A binder for this site on a ParE-like toxin, part of a Cupriavidus toxin/antitoxin system, faces a mixed chemical problem. It must cover aromatic and aliphatic side chains while accommodating the charges and backbone groups among them.

The target sequence is: MKLLWTPQALKQRIAIRSFIAQHDPIAAVRMERRLNEAAARLLHFPELGTASRCTGAREYVAHEHYRLIYEFNEGVIWIIGIAHTSRRSL

The starting antibody Fv is: VH: QVQLQQPGAELVKPGASVKLSCKASGYTFTSYPMNWVKQRPGQGLEWIGNIIPGSGETHYNEKFKNKATLTVDTSSSTAYMQLSSLTSDDSAVYYCANLRSSSAYWGQGTLVTVSA VL: DIVMTQAAPSVPVTPGESVSISCRSSKSLVDLNGNILLYWFLQRPGQSPQLLIYRGSNRGSGVPDRFSGSGSGTAFTLRISRVEAEDVGVYYCLQVLSFPGTFGAGTKLELK

Structure prediction before any mutation:
């Protein structure tokens, strides 16, 4: 099992960190820790996230405001995005 | 039909090392971590650590990080645990286990007996 | 480390009756997705552990429906209805929310 981040997911991760750090550097560090903990849990339990009926991608809530979007195939987890949990509606 | 095959017993002398094997079949070996669990005679279960076969990444219970070394041979679908500097406290049954979000599979266990 | 407590070391039961086995954790075992990261295993005499319940309440493959898991947060129960002779053994809970994974001390089910 390997867990890898796509370039797009890495850009999103950096953007989220930078956005939070502008106003609350401690919260930015806490967010990074939460994302790392969620990724580590998926590394051990790759099927724990909820599968999308449309795409086959899976989602795992990593933080109150963010979920990891990932695929798990042939022993590889690709984190393909980070989505905001309530950006469109509650 | 997931199967985890372990040798039944090992007799070893104090101070020596032993390398326990766990041969996996019936699933893609590189897709799931392999866990190791200790059970002393008449005692409960204790998690030792795990290894992620695709990357070789290991995670240890702090209690065992200076005792156990986890490795894999992906070409033979076999996980290994080496126990070093054996003492009578290491006499136990050692299980390998495949723990998943919706299933779990255990080997038969290897009885390690440390005796002079 | 998350401490797992099974307060009863043994439970005597008459065949055909129902029994409940308790497990408590020192921290909530529920992740932000609502998953309960708790297993129940049975270890029969002389055998390796076998899965009964995953994620707090889901029966493993081939596990009879007389076994059921319940609870959330920090308190969990395994219920066995109409106990049979083959149910004799030690029942363990395991949390996998955080490392190191930790087992309860076990509850031995004994027939009277």
């Amino acid at each position: 099992m390997k867990l890898l981040w796509t370039p797009q997911a890495l850009k999103q991760r950096i953007a989220i960190r930078s956005f939070i750090a502008q106003h609350d550097p401690i919260a930015a560090v806490r967010m990074e820790r939460r994302l790392n903990e969620a990724a580590a849990r998926l590394l051990h339990f790759p099927e724990l996230g909820t599968a999308s009926r449309c795409t086959g991608a899976r989602e795992y809530v990593a933080h109150e405001h963010y979920r990891l979007i990932y695929e798990f195939n042939e022993g590889v987890i690709w984190i393909i995005g980070i989505a905001h949990t309530s950006r469109r509606s509650l | 039909q997931v199967q985890l095959q372990q040798p039944g017993a090992e007799l070893v002398k104090p101070g020596a090392s032993v390398k326990l094997s766990c041969k996996a079949s019936g699933y893609t070996f590189t897709s799931y971590p392999m866990n190791w669990v200790k059970q002393r005679p008449g005692q409960g279960l204790e998690w030792i650590g795990n290894i992620i076969p695709g990357s070789g990444e290991t995670h240890y219970n702090e209690k065992f990080k200076n005792k156990a070394t986890l490795t894999v041979d992906t070409s033979s679908s076999t996980a290994y645990m080496q126990l070093s500097s054996l003492t009578s406290d290491d006499s136990a049954v050692y299980y390998c286990a495949n723990l998943r979000s919706s299933s779990a599979y255990w080997g038969q266990g290897t009885l390690v007996t440390v005796s002079a | 480390d998350i401490v797992m407590t099974q307060a009863a070391p043994s439970v005597p039961v008459t065949p055909g009756e129902s029994v409940s086995i308790s497990c408590r954790s020192s921290k909530s075992l529920v992740d932000l997705n609502g998953n309960i990261l708790l297993y129940w295993f049975l270890q029969r005499p002389g055998q390796s552990p076998q899965l009964l319940i995953y994620r707090g309440s889901n029966r493993g493959s081939g596990v009879p429906d007389r076994f059921s898991g319940s609870g959330s947060g920090t308190a969990f129960t395994l219920r066995i209805s109409r106990v049979e002779a083959e149910d004799v053994g030690v029942y363990y809970c395991l949390q996998v929310l955080s490392f190191p994974g930790t087992f309860g001390a076990g509850t031995k089910l004994e027939l009277k």

HC and LC mark the binder's heavy and light chains, and numbering is sequential along each chain. All structures and binding outcomes here come from computation, not measurement.

## Round 1: LC D31E

Does LC D31E raise, lower or preserve predicted binding? It lowers it sharply. In the starting design, LC D31 in CDR-L1 rests against target Y60 and hydrogen-bonds to it. The glutamate variant cannot be placed reliably on the target. Since the charge is unchanged, the extra length is the likely problem.

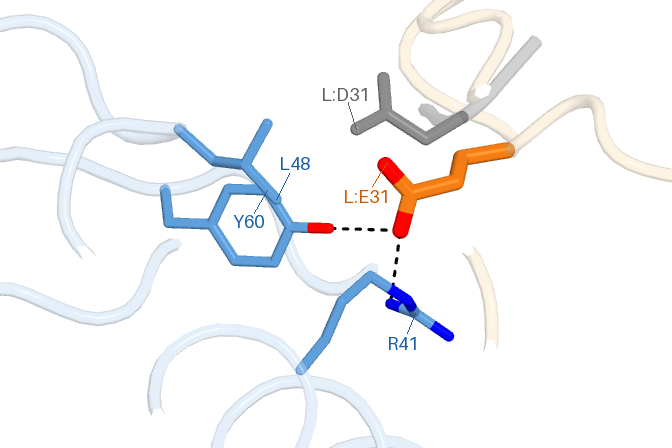
LC D31E, with the old side chain gray, the new one orange, and target R41, L48 and Y60 blue. Dashes in these pictures mark polar contacts in a single prediction; the discussion ignores those that don't recur across predictions.

## Round 2: LC D31F

Would LC D31F hurt the binder's hold on the target? Yes, it is predicted to hurt badly. Phenylalanine cannot supply aspartate's side-chain hydrogen bond to target Y60, and no dependable binding arrangement emerges. Both substitutions here suggest a need for a short, polar group.

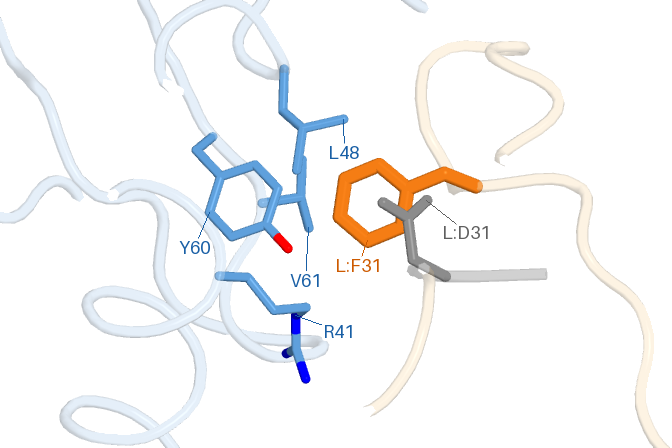
LC D31F with target R41, L48, Y60 and V61.

## Round 3: LC N33G

Is the LC N33G variant predicted to be the better binder? No, far worse. LC N33, also in CDR-L1, lies against target Y60 and V61 and hydrogen-bonds to the latter's backbone. With glycine, the complex is too uncertain to read. Removing the side chain may both sacrifice contact and loosen the loop. The starting design remains the incumbent.

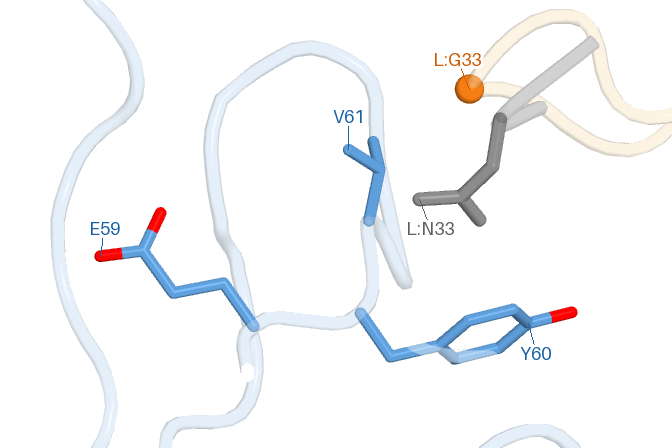
LC N33G with target E59, Y60 and V61.

## Round 4: LC L97Y

What does LC L97Y do to predicted binding? It raises it. LC L97 in CDR-L3 hydrogen-bonds through its backbone to R41, on a target helix. Tyrosine keeps that bond and also leans against the arginine, whose flat, charged end plausibly suits an aromatic neighbour. This variant becomes the incumbent.

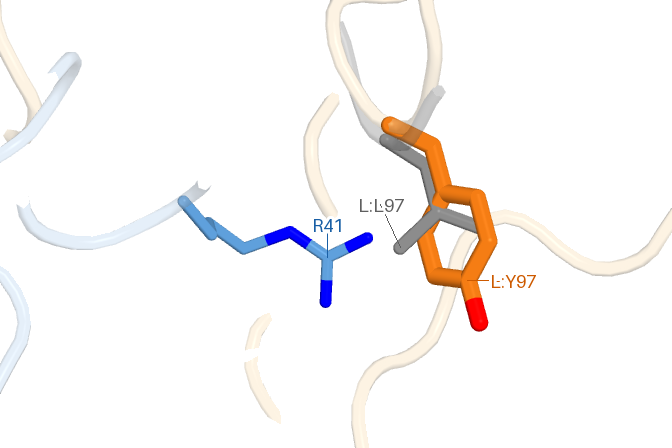
LC L97Y with target R41.

## Round 5: LC Y97V

Would LC Y97V weaken binding? Yes, it is expected to. The backbone hydrogen bond to target R41 survives, but the packing against that residue disappears. A small, branched side chain seems a poor replacement for a ring, and the incumbent keeps tyrosine.

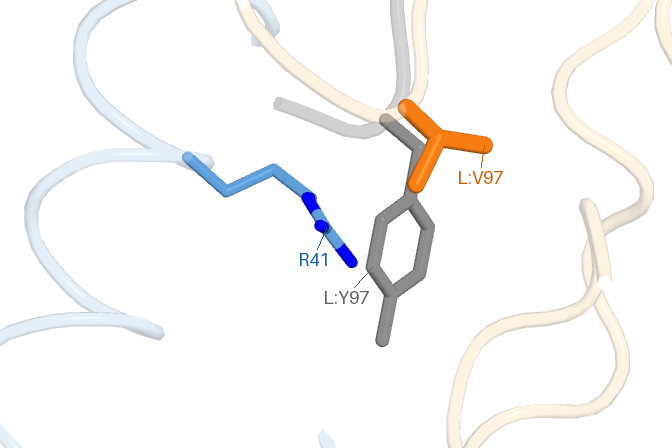
LC Y97V with target R41.

## Round 6: HC T30M

Does HC T30M make a better binder? Yes, it is predicted better. In CDR-H1, threonine and methionine make the same backbone-to-backbone hydrogen bond with target M1, so the contacts do not explain the gain. HC M30 joins LC Y97 in the incumbent.

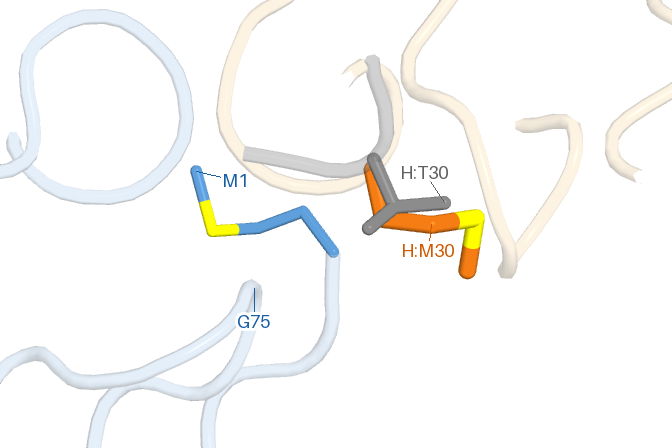
HC T30M with target M1 and G75.

## Round 7: HC I52F

Does predicted binding rise, fall or hold with HC I52F? It falls steeply. HC I52 in CDR-H2 nestles against target M1, L43 and H44, whereas the phenylalanine variant finds no convincing fit. Both side chains are hydrophobic, so the ring's bulk or shape is probably responsible.

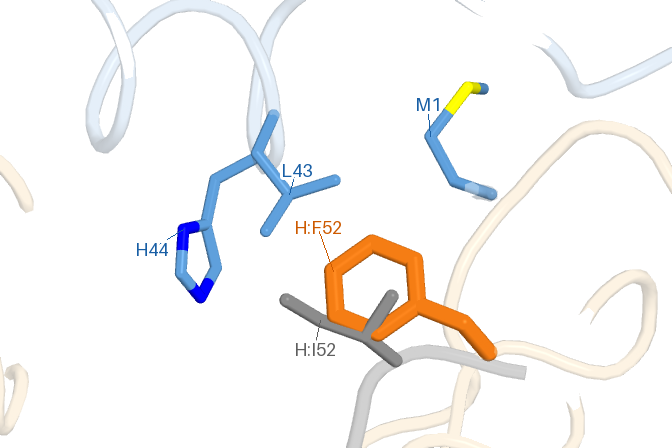
HC I52F with target M1, L43 and H44.

## Round 8: LC Y97P

Would LC Y97P hurt binding? Yes, the predicted loss is large. Proline touches target R41 and F45 but loses the backbone hydrogen bond to the arginine. Elsewhere, packing is lost between LC D31 and target Y60, and between LC L37 and target R41. Proline's constrained backbone may reshape the loop and shift how the light chain sits.

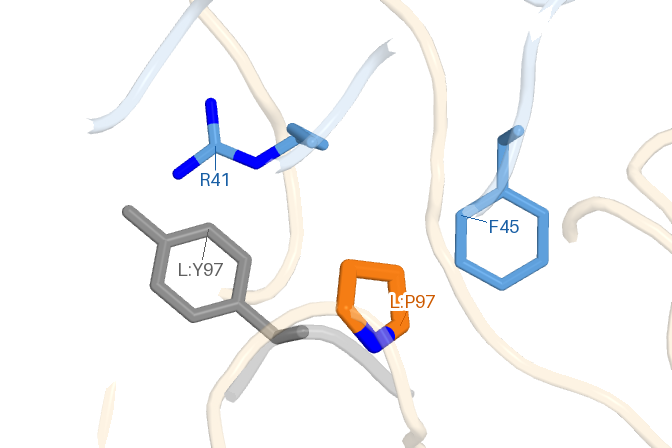
LC Y97P with target R41 and F45.

## Round 9: HC S101D

Is HC S101D predicted to improve on the incumbent? No, it comes out much worse. HC S101 in CDR-H3 sits against target F45 and L48. Aspartate gives no trustworthy model of the complex, perhaps because burying a charge beside these hydrophobic residues is costly.

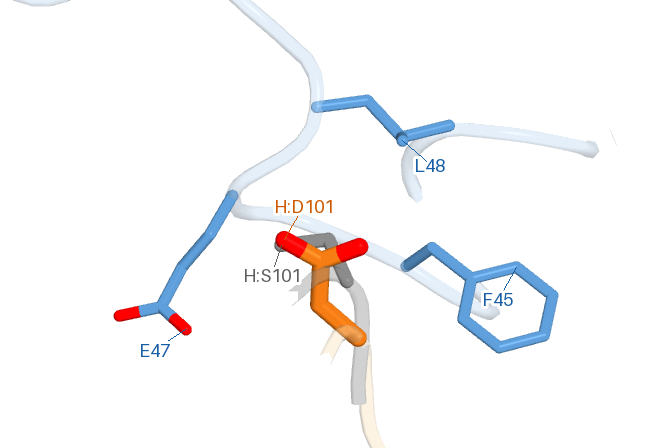
HC S101D with target F45, E47 and L48.

## Round 10: HC P53L

Does HC P53L strengthen, weaken or preserve modelled binding? It weakens it. This CDR-H2 position keeps its backbone-to-backbone hydrogen bond with target M1, and LC F99 even gains contact with target F45. The contacts leave the loss unexplained, though proline may help hold the loop in shape.

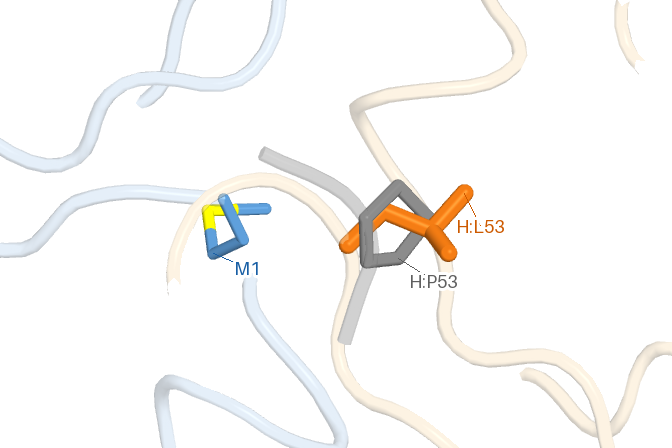
HC P53L with target M1.

## Round 11: HC T28N

Would HC T28N loosen the binder's grip? No, it is predicted to have no real effect. HC T28 in CDR-H1 has no persistent contact with the target, and asparagine only grazes target E74 and G75. The position appears peripheral, and the incumbent keeps threonine.

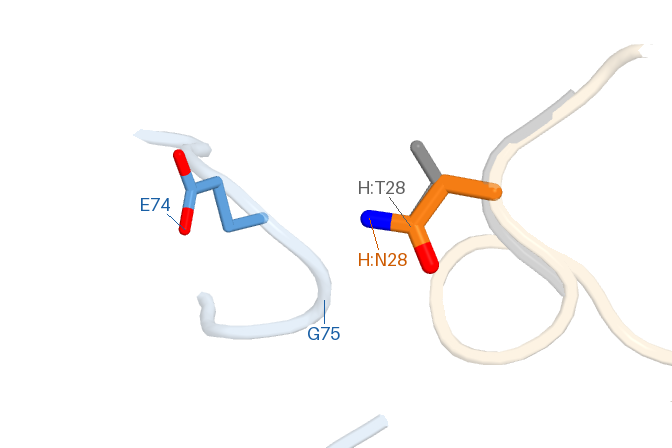
HC T28N with target E74 and G75.

## Round 12: HC S31N

Is the HC S31N variant the stronger binder? No, it is predicted comparable. At this CDR-H1 position, both residues touch target F72 and hydrogen-bond to the backbone of target G75. Either small polar side chain seems adequate, and serine stays.

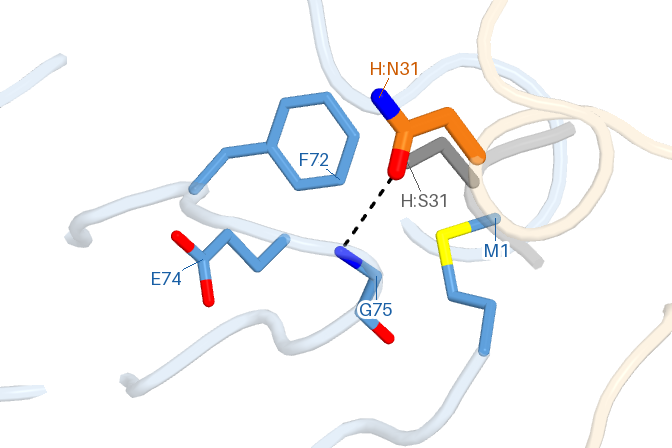
HC S31N with target M1, F72, E74 and G75.

## Round 13: HC Y32R

How does HC Y32R affect predicted binding? It lowers it greatly. HC Y32 in CDR-H1 lies against target P46, E47 and F72 and hydrogen-bonds to the glutamate. Arginine trades all this for a salt bridge with target E47, while HC S31 loses its contacts with target F72 and G75. Pairing charges apparently cannot make up for the ring's fit.

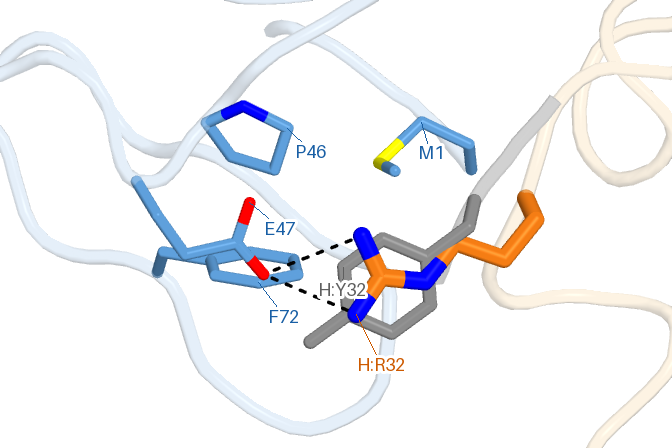
HC Y32R with target M1, P46, E47 and F72.

## Round 14: LC N33S

Would LC N33S cost affinity? Yes, it is predicted to. Like asparagine, serine contacts target Y60 and V61 and hydrogen-bonds to the valine's backbone, so no missing contact accounts for the drop. Taken with glycine, it suggests that smaller residues fill this spot less well.

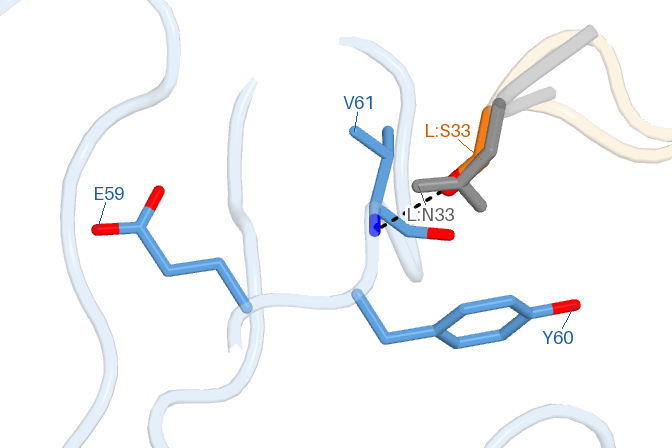
LC N33S with target E59, Y60 and V61.

## Round 15: LC Y97H

Is LC Y97H expected to bind better than the incumbent? No, about equally. Histidine retains the backbone hydrogen bond to target R41 without tyrosine's packing. Valine does the same yet fares worse, so that packing cannot be the whole explanation, and a flat ring may matter in itself. Tyrosine stays.

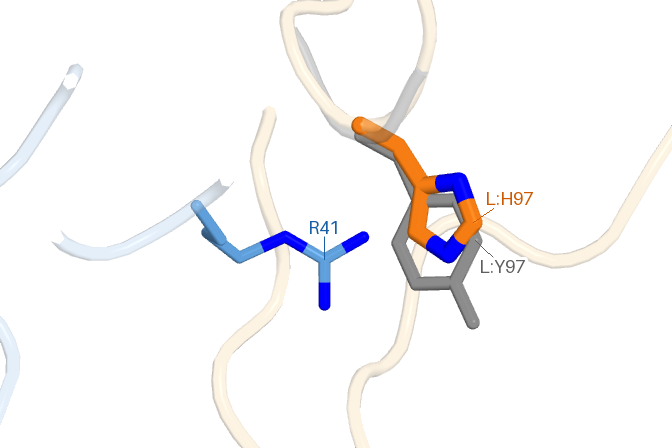
LC Y97H with target R41.

## What the predictions favor

The best design carries LC L97Y and HC T30M. It is predicted to bind far better than the start, with moderate confidence in the modelled interface.

Its sequence is: VH: QVQLQQPGAELVKPGASVKLSCKASGYTFMSYPMNWVKQRPGQGLEWIGNIIPGSGETHYNEKFKNKATLTVDTSSSTAYMQLSSLTSDDSAVYYCANLRSSSAYWGQGTLVTVSA VL: DIVMTQAAPSVPVTPGESVSISCRSSKSLVDLNGNILLYWFLQRPGQSPQLLIYRGSNRGSGVPDRFSGSGSGTAFTLRISRVEAEDVGVYYCLQVYSFPGTFGAGTKLELK

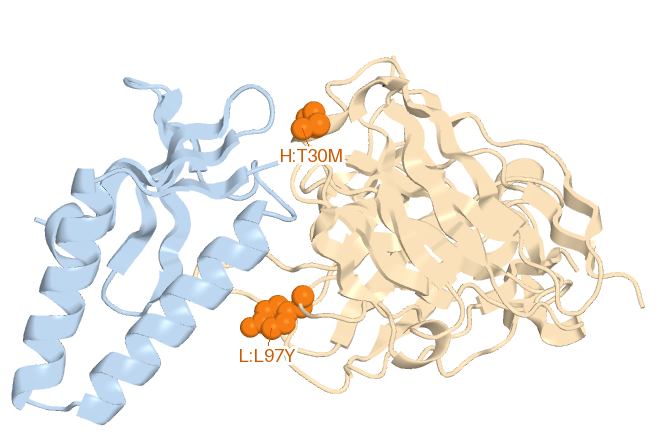
The final complex, with the target pale blue, the binder pale orange, and the side chains from LC L97Y and HC T30M as orange spheres.

On the heavy chain, the predictions favor tyrosine at HC 32 against target P46, E47 and F72, isoleucine at HC 52 against target M1, L43 and H44, and a small, uncharged residue at HC 101 beside target F45 and L48. Methionine at HC 30 and proline at HC 53 are preferred, although both bond to target M1 through their backbones. HC 28 and HC 31 tolerate asparagine.

On the light chain, they favor aspartate at LC 31 and asparagine at LC 33 along the target strand bearing Y60 and V61. At LC 97, they favor tyrosine or histidine, with the backbone bond to target R41 intact.

The changes they disfavor are larger residues at LC 31 or HC 52, smaller ones at LC 33, valine or proline at LC 97, leucine at HC 53, negative charge at HC 101, and exchanging the ring at HC 32 for a salt bridge.